Student: The target is the acyl-CoA thioesterase FadM from Gammaproteobacteria: MARVQLTFPDTTLFQCALPLRISDINYGQHLGHDTLVTLLHEGRCQWLASHSLGEGNIGGTAQVVAELVVNYLGEAFYPEQLTMELAVGEMGRKGVEVFQRLSRQDGQPVAIAKVGIVFFNTAERCAVAVPEAFKALL

The starting minibinder is: SKYVYEIRRYKHSVVVRLYEVDDDGGKRPPVLLVEYNYFIWEGDTDEEIDQIAADRKAEFEKIAELFKAQ

The predicted pose of the binder on its target:
């Protein structure tokens, strides 16, 4: 049976707090879905920065998001801080799955996402193998 | 509850969504349960993109069945 409902991997590689801002809240006084995706992106950037890396230069390559799946599990409200946990799932020759889980401070789930990332040589405009600099983060 | 599926094609992506909506005419806004975003590459054909969206929609239909079984 195909599973579309995401399960977060057993090992968390990175965790950070992501504060909600009033601009993150939409008409229903809930965290907006577009803003949630932006928070996930912020969390991935913080992970890379914690290793002195950036998504535009990882061993001479750039990260590009090829796919994004989000399970929306619950609501979050201003001025909460969300806990973001990050793990790596399957890794192929040219791409990697990064999982992110957002939860409220009391542990209630907000979202789980699976981000399909490929690595790109920007000068040649082609996908390349997962760089050693990324593998060192695992 | 009712379950509604949406496929939207954009210039550089295709998005598939699953929503839960109230039976009684939508007194509350639809609740987005799952969203899939595929970022289109140069060289992807319309047939390939349509198949990707269709496959993901079929998987979302299976999720909706699990929610109905609760």
């Amino acid at each position: 049976m195909a599973r579309v409902q995401l399960t977060f991997p057993d090992t968390t590689l990175f965790q950070c707090a992501l504060p909600l801002r009033i601009s993150d809240i939409n008409y229903g006084q809930h965290l907006g879905h577009d803003t949630l995706v932006t928070l996930l992106h912020e969390g991935r950037c913080q992970w890379l920065a914690s290793h002195s890396l950036g998504e535009g230069n990882i061993g001479g390559t750039a990260q590009v998001v090829a796919e994004l799946v989000v399970n929306y599990l619950g609501e979050a409200f201003y001025p909460e801080q969300l806990t973001m946990e990050l793990a790596v799932g399957e890794m192929g020759r040219k791409g990697v799955e990064v999982f992110q889980r957002l939860s409220r401070q009391d542990g209630q789930p907000v979202a789980i996402a699976k981000v399909g990332i490929v690595f790109f040589n920007t000068a040649e405009r082609c996908a390349v193998a997962v760089p050693e600099a990324f593998k060192a983060l695992l | 509850s009712k379950y509604v599926y949406e496929i939207r094609r954009y210039k550089h992506s295709v998005v598939v969504r699953l929503y839960e909506v109230d039976d009684d005419g939508g007194k509350r806004p639809p609740v987005l349960l799952v969203e899939y975003n595929y970022f289109i590459w140069e060289g992807d054909t319309d047939e390939e993109i349509d198949q990707i969206a269709a496959d993901r929609k079929a998987e979302f239909e299976k999720i909706a069945e699990l929610f109905k079984a609760q």

Tutor: All structures and binding outcomes here are predictions from modelled complexes, not measurements.

Student: Following V34W, how does the binder compare with the starting design?

Tutor: It is predicted to bind far better and becomes the incumbent. On the binder's third strand, V34 only grazes the target, whereas W34 lies against target Q5, L6, V69 and N71. The large ring probably bridges the target's N-terminal loop and strand. Binder L33 also gains a hydrogen bond to target N71, and binder L66 meets target V4.

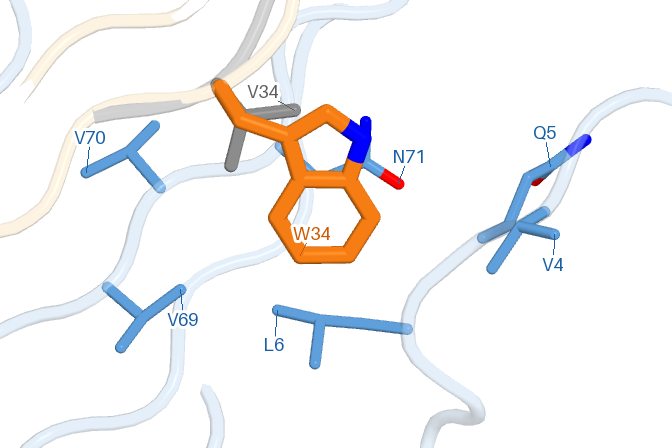
V34W, with the old side chain gray, the new one orange, and target V4, Q5, L6, V69, V70 and N71 blue. Each close-up shows one of several predicted models, with close polar atoms joined by dashes; the text follows the consensus of the predictions, so the two can differ.

Student: Where does Y36R+E42W stand relative to the incumbent?

Tutor: Far behind, in the predictions. Binder Y36 touched target E67 and V69, hydrogen-bonding to the former, while E42, in a binder loop, formed a salt bridge with target R125. The mutant has no reliable pose, and either loss could be responsible.

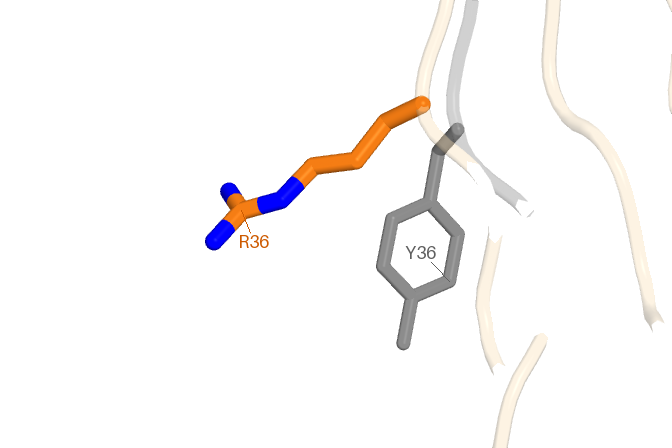
Y36R, with the old binder laid onto the new pose and no target residue near enough to draw.

Student: Evaluate how E35M affects the binder.

Tutor: It probably underperforms the incumbent by a wide margin. Binder E35 paired backbones with target V70 and hydrogen-bonded to target Y72. M35 pairs with target L68 instead, and binder L32 leaves target H33 and Y72, suggesting that the strand slips out of register.

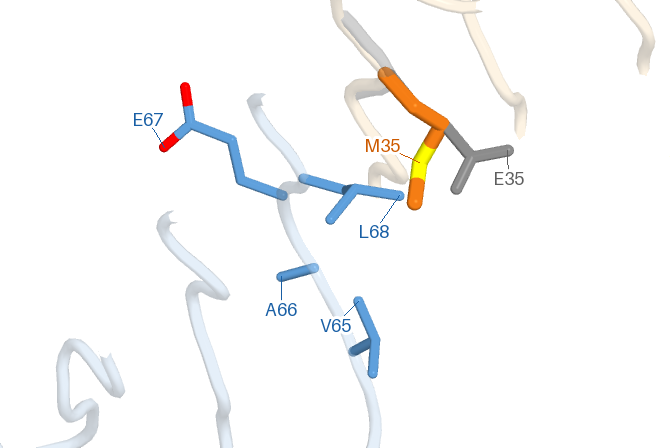
E35M near target V65, A66, E67 and L68, with the old binder laid onto the new pose.

Student: How does binding compare after L33M?

Tutor: It is predicted to be comparable, so L33 stays. Both residues hydrogen-bond to target N71 and Y72 through the binder's backbone, which may explain why the swap matters little.

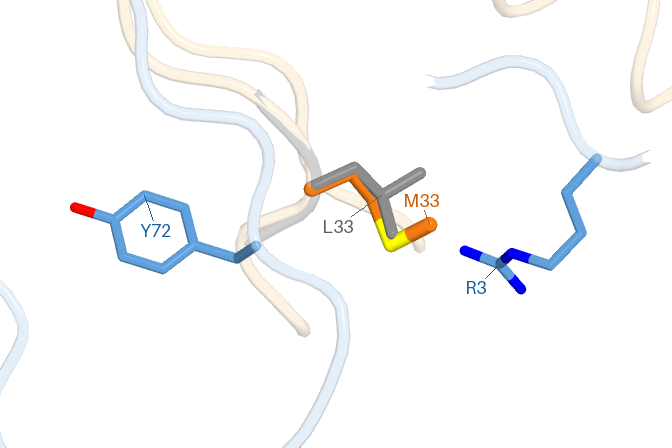
L33M with target R3 and Y72.

Student: Where does N37E stand?

Tutor: Ahead in predicted binding, making it the incumbent. Binder position 37 keeps its backbone pairing with target L68 and now also rests against that leucine, as does binder F39. No salt bridge appears, so closer packing is a likelier cause than charge.

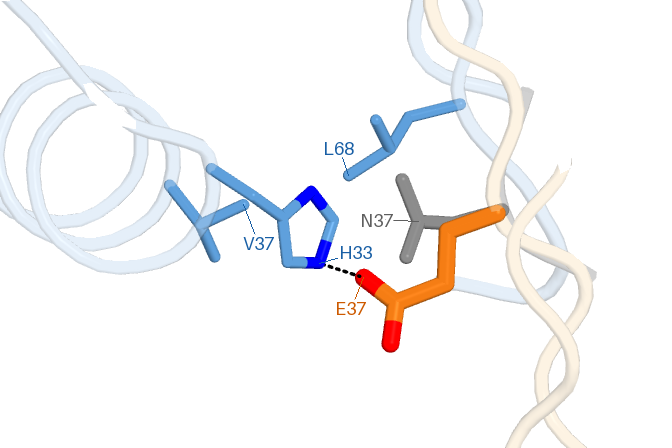
N37E with target H33, V37 and L68.

Student: What is the effect of F39K?

Tutor: It probably falls far short of the incumbent. On the binder's third strand, F39 covered target V65 through L68 and paired backbones with A66. With lysine, no dependable pose emerges. A flexible, charged chain seems a poor substitute for that broad, nonpolar ring.

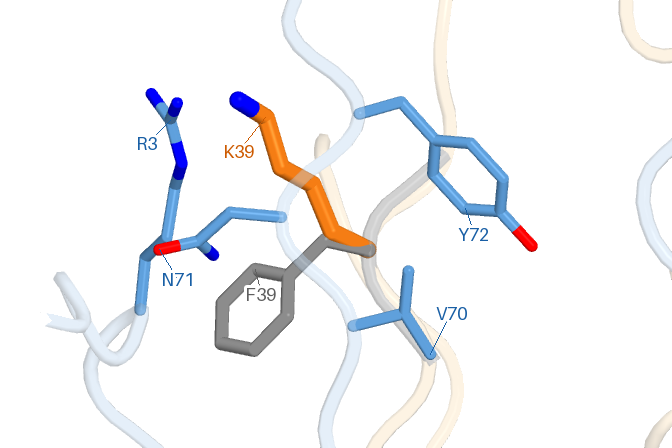
F39K near target R3, V70, N71 and Y72, with the old binder overlaid on the new pose.

Student: Following R56P+I63L, how does the binder compare?

Tutor: It is expected to bind worse. In the binder's helix, position 56 loses its faint contact with target V69, and position 63 draws back from target V4. Packing against target L68 and Y72 also thins. Proline can disrupt a helix, but neither mutation is tested alone.

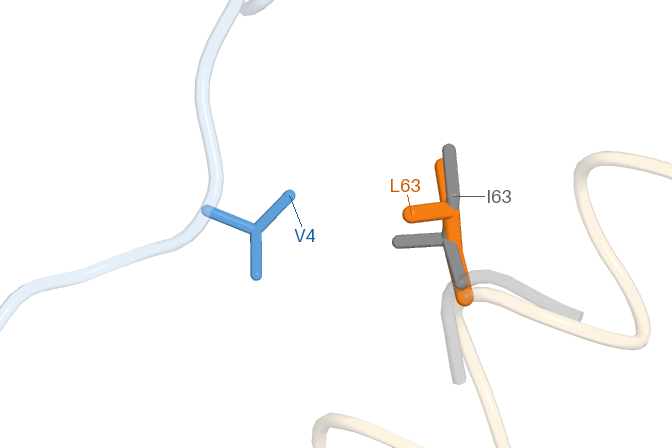
I63L with target V4.

Student: Where does L32D+Y38H rank?

Tutor: Behind the incumbent, as modelled. Both strand positions keep their contacts: binder 32 against target Y72, and binder 38 skimming target A66 and E67. Binder E37 and F39 stop packing against target L68, though the local contacts don't explain why.

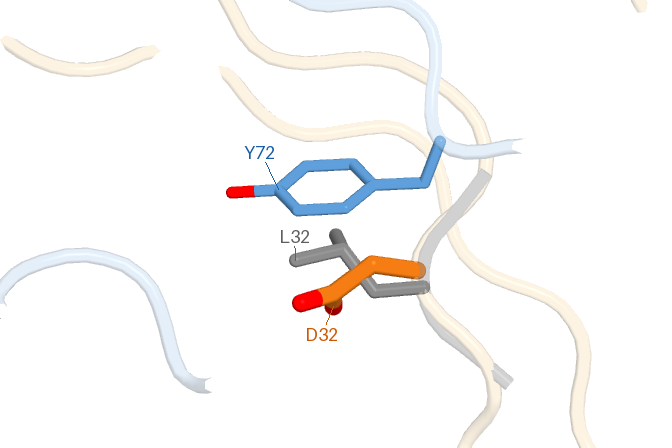
L32D with target Y72.

Student: Evaluate W34E against the incumbent.

Tutor: It probably performs far worse. Binder W34 spanned target V4, Q5, L6, V69 and N71, while E34 reaches only N71. It makes a hydrogen bond there, apparently too little to replace the ring's packing.

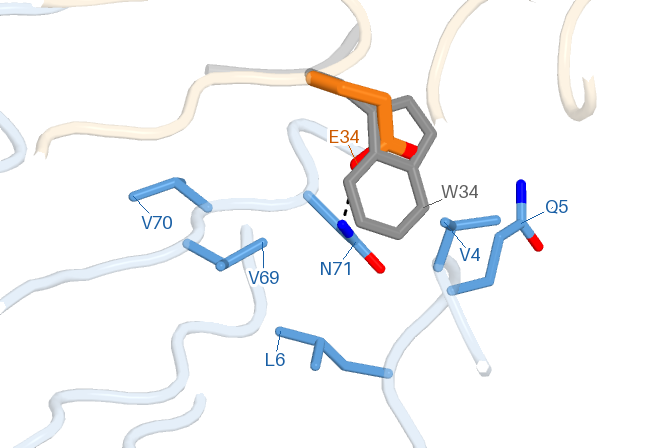
W34E with target V4, Q5, L6, V69, V70 and N71.

Student: How does binding compare after W34V?

Tutor: It is predicted to be far weaker. Restoring valine gives up this position's hold on the target's N-terminal loop and leaves only glancing contact with target V69, V70 and N71. The pose shifts too. Being hydrophobic seems insufficient without reach.

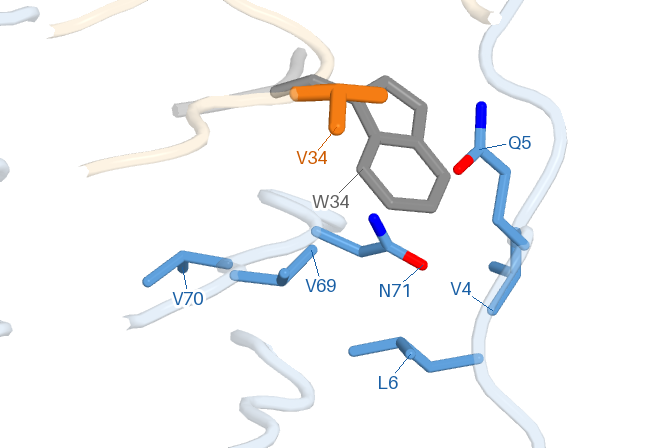
W34V with target V4, Q5, L6, V69, V70 and N71.

Student: Where does E35Q+R56A stand?

Tutor: Far behind, by prediction. Binder E35 hydrogen-bonded to target V70 and Y72, while binder R56 hardly reached target V69. The mutant cannot be placed with confidence, so its contacts cannot show which mutation matters.

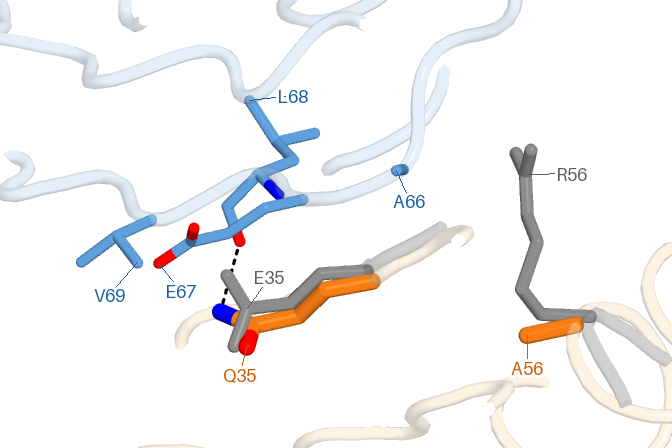
E35Q+R56A near target A66, E67, L68 and V69, with the old binder overlaid on the new pose.

Student: How does W34A affect the binder?

Tutor: It probably underperforms badly. Binder A34 merely brushes target V70, N71 and Y72, and neighbouring binder residues lose packing against target L68 and Y72. As with valine, this suggests that the tryptophan helps seat the whole strand.

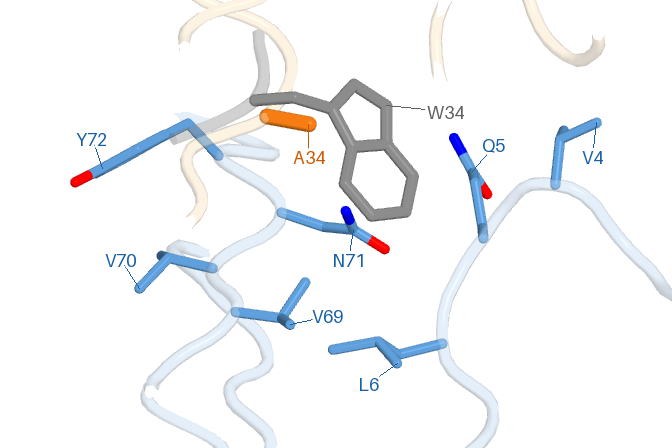
W34A with target V4, Q5, L6, V69, V70, N71 and Y72.

Student: Following F39P, how does the binder compare?

Tutor: It is predicted to bind far worse, with no trustworthy pose. Proline lacks both the aromatic ring that covered target V65 through L68 and a backbone NH for strand pairing near target A66. Since lysine keeps that NH and also fares poorly, the ring probably matters in itself.

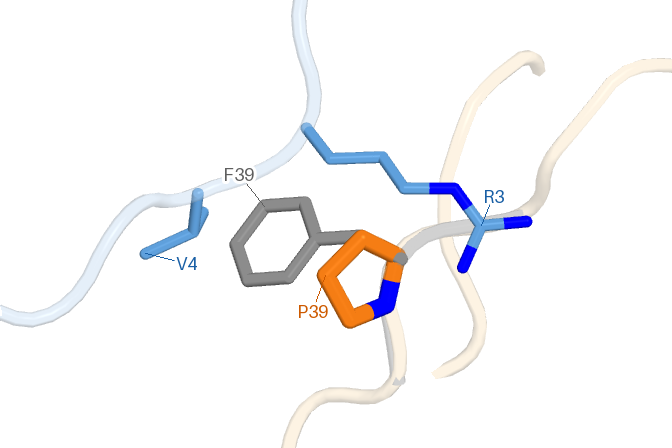
F39P near target R3 and V4, with the old binder laid onto the new pose.

Student: Where does E35M+F67Y stand?

Tutor: Ahead in the predictions, so both mutations join the incumbent. Binder M35 gives up the hydrogen bond to target Y72, but keeps its backbone pairing with target V70 and nestles against L68, V70 and Y72. In the binder's helix, Y67 retains phenylalanine's contacts with target R3 and V4 and adds a hydrogen bond to the V4 backbone. Binder Y3 and Q70 gain hydrogen bonds to target R3 and A2, respectively, while binder E37 loses its packing against target L68.

E35M alone fared poorly before N37E was present. Perhaps Y67 or E37 holds the register so that methionine fits, but their contributions are not separated.

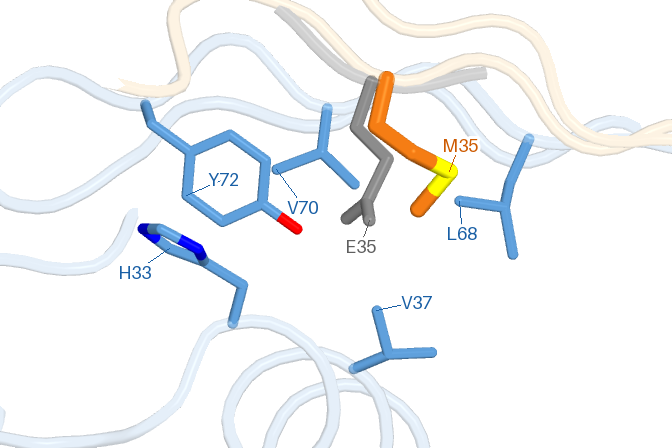
E35M with target H33, V37, L68, V70 and Y72.

Student: Evaluate the effect of M35L.

Tutor: It probably matches the incumbent, so M35 stays. Leucine keeps the backbone pairing with target V70 but loses methionine's packing. New contacts from binder Y36 to target V69 and binder E37 to target L68 may compensate.

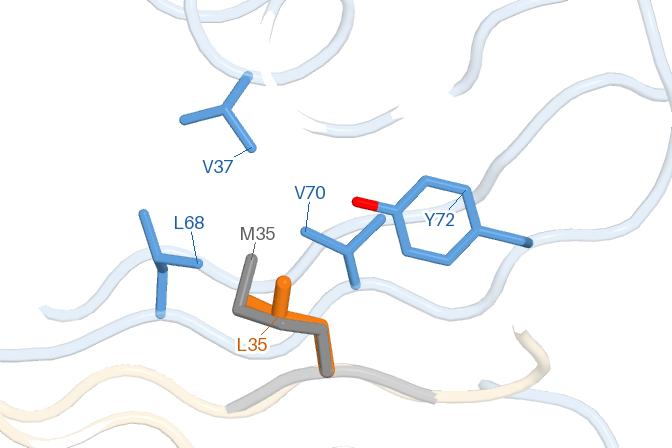
M35L with target V37, L68, V70 and Y72.

Student: How does binding compare after L66M?

Tutor: It is expected to be similar, and L66 is kept. Either side chain reaches from the binder's helix to target V4, which seems to accept both nonpolar partners.

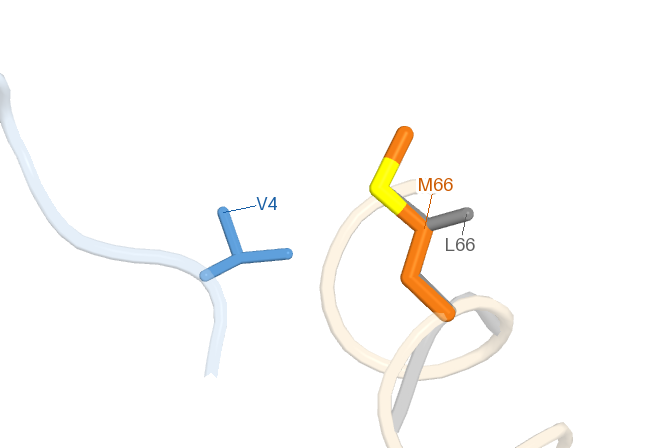
L66M with target V4.

Student: Where does E37Q rank?

Tutor: Level with the incumbent, as modelled, so E37 remains. Backbone pairing with target L68 persists, although binder Q70 loses its hydrogen bond to target A2. The negative charge at binder position 37 appears dispensable.

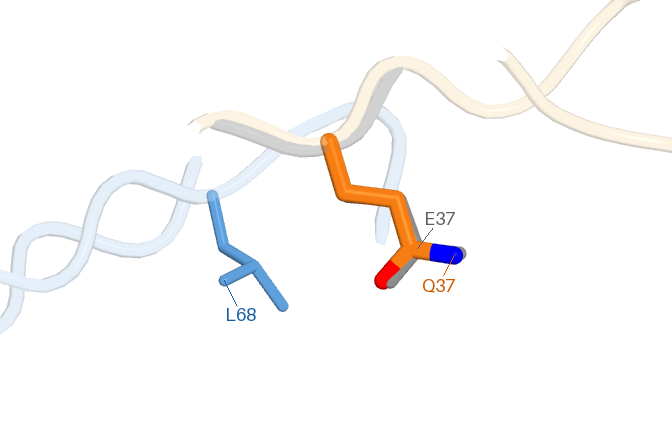
E37Q with target L68.

Student: What is the effect of R56K?

Tutor: It probably performs about the same, leaving R56 in place. That binder helix residue scarcely met target V69, and lysine makes no lasting contact, so little changes at the interface.

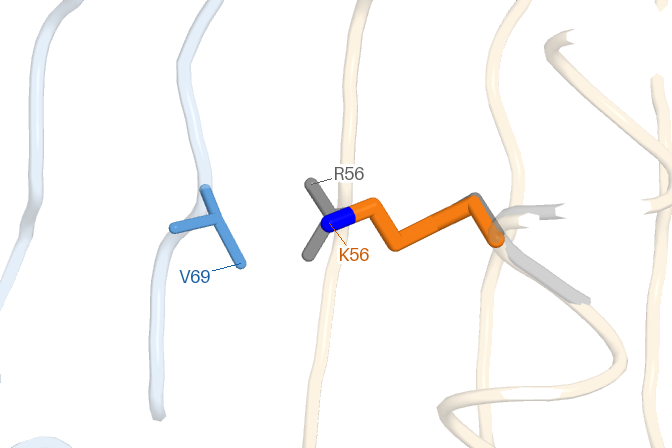
R56K with target V69.

Student: Which design is best overall?

Tutor: The one carrying V34W+E35M+N37E+F67Y, predicted to bind far better than the start, with a confidently modelled interface: SKYVYEIRRYKHSVVVRLYEVDDDGGKRPPVLLWMYEYFIWEGDTDEEIDQIAADRKAEFEKIAELYKAQ

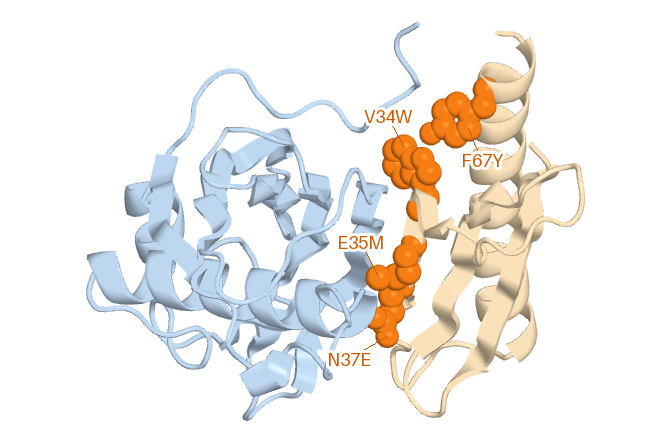
The whole final complex, with the target pale blue, the binder pale orange, and side chains that differ from the start as orange spheres.

Student: What does this target want from a binder?

Tutor: The predictions favor a strand held in register, with binder positions 33, 35, 37 and 39 pairing backbones with target Y72, V70, L68 and A66, respectively. Large aromatics appear to anchor it: binder W34 between the target's N-terminal loop and strand, and binder F39 over target V65 through L68.

On the binder, glutamate or glutamine suits 37, and leucine or methionine suits 33 and 66. Methionine or leucine also serves at 35 alongside Y67, whose hydroxyl can reach the target's V4 backbone. Binder Y36 and E42 meet target E67 and R125 and seem worth keeping, though they are only changed together.

The predictions disfavor small or acidic residues at binder position 34, lysine or proline at 39, and the pairs Y36R+E42W, R56P+I63L, L32D+Y38H and E35Q+R56A. They also caution against judging position 35 in isolation, since the same methionine accompanies a slipped strand in one design and a well-seated strand in another.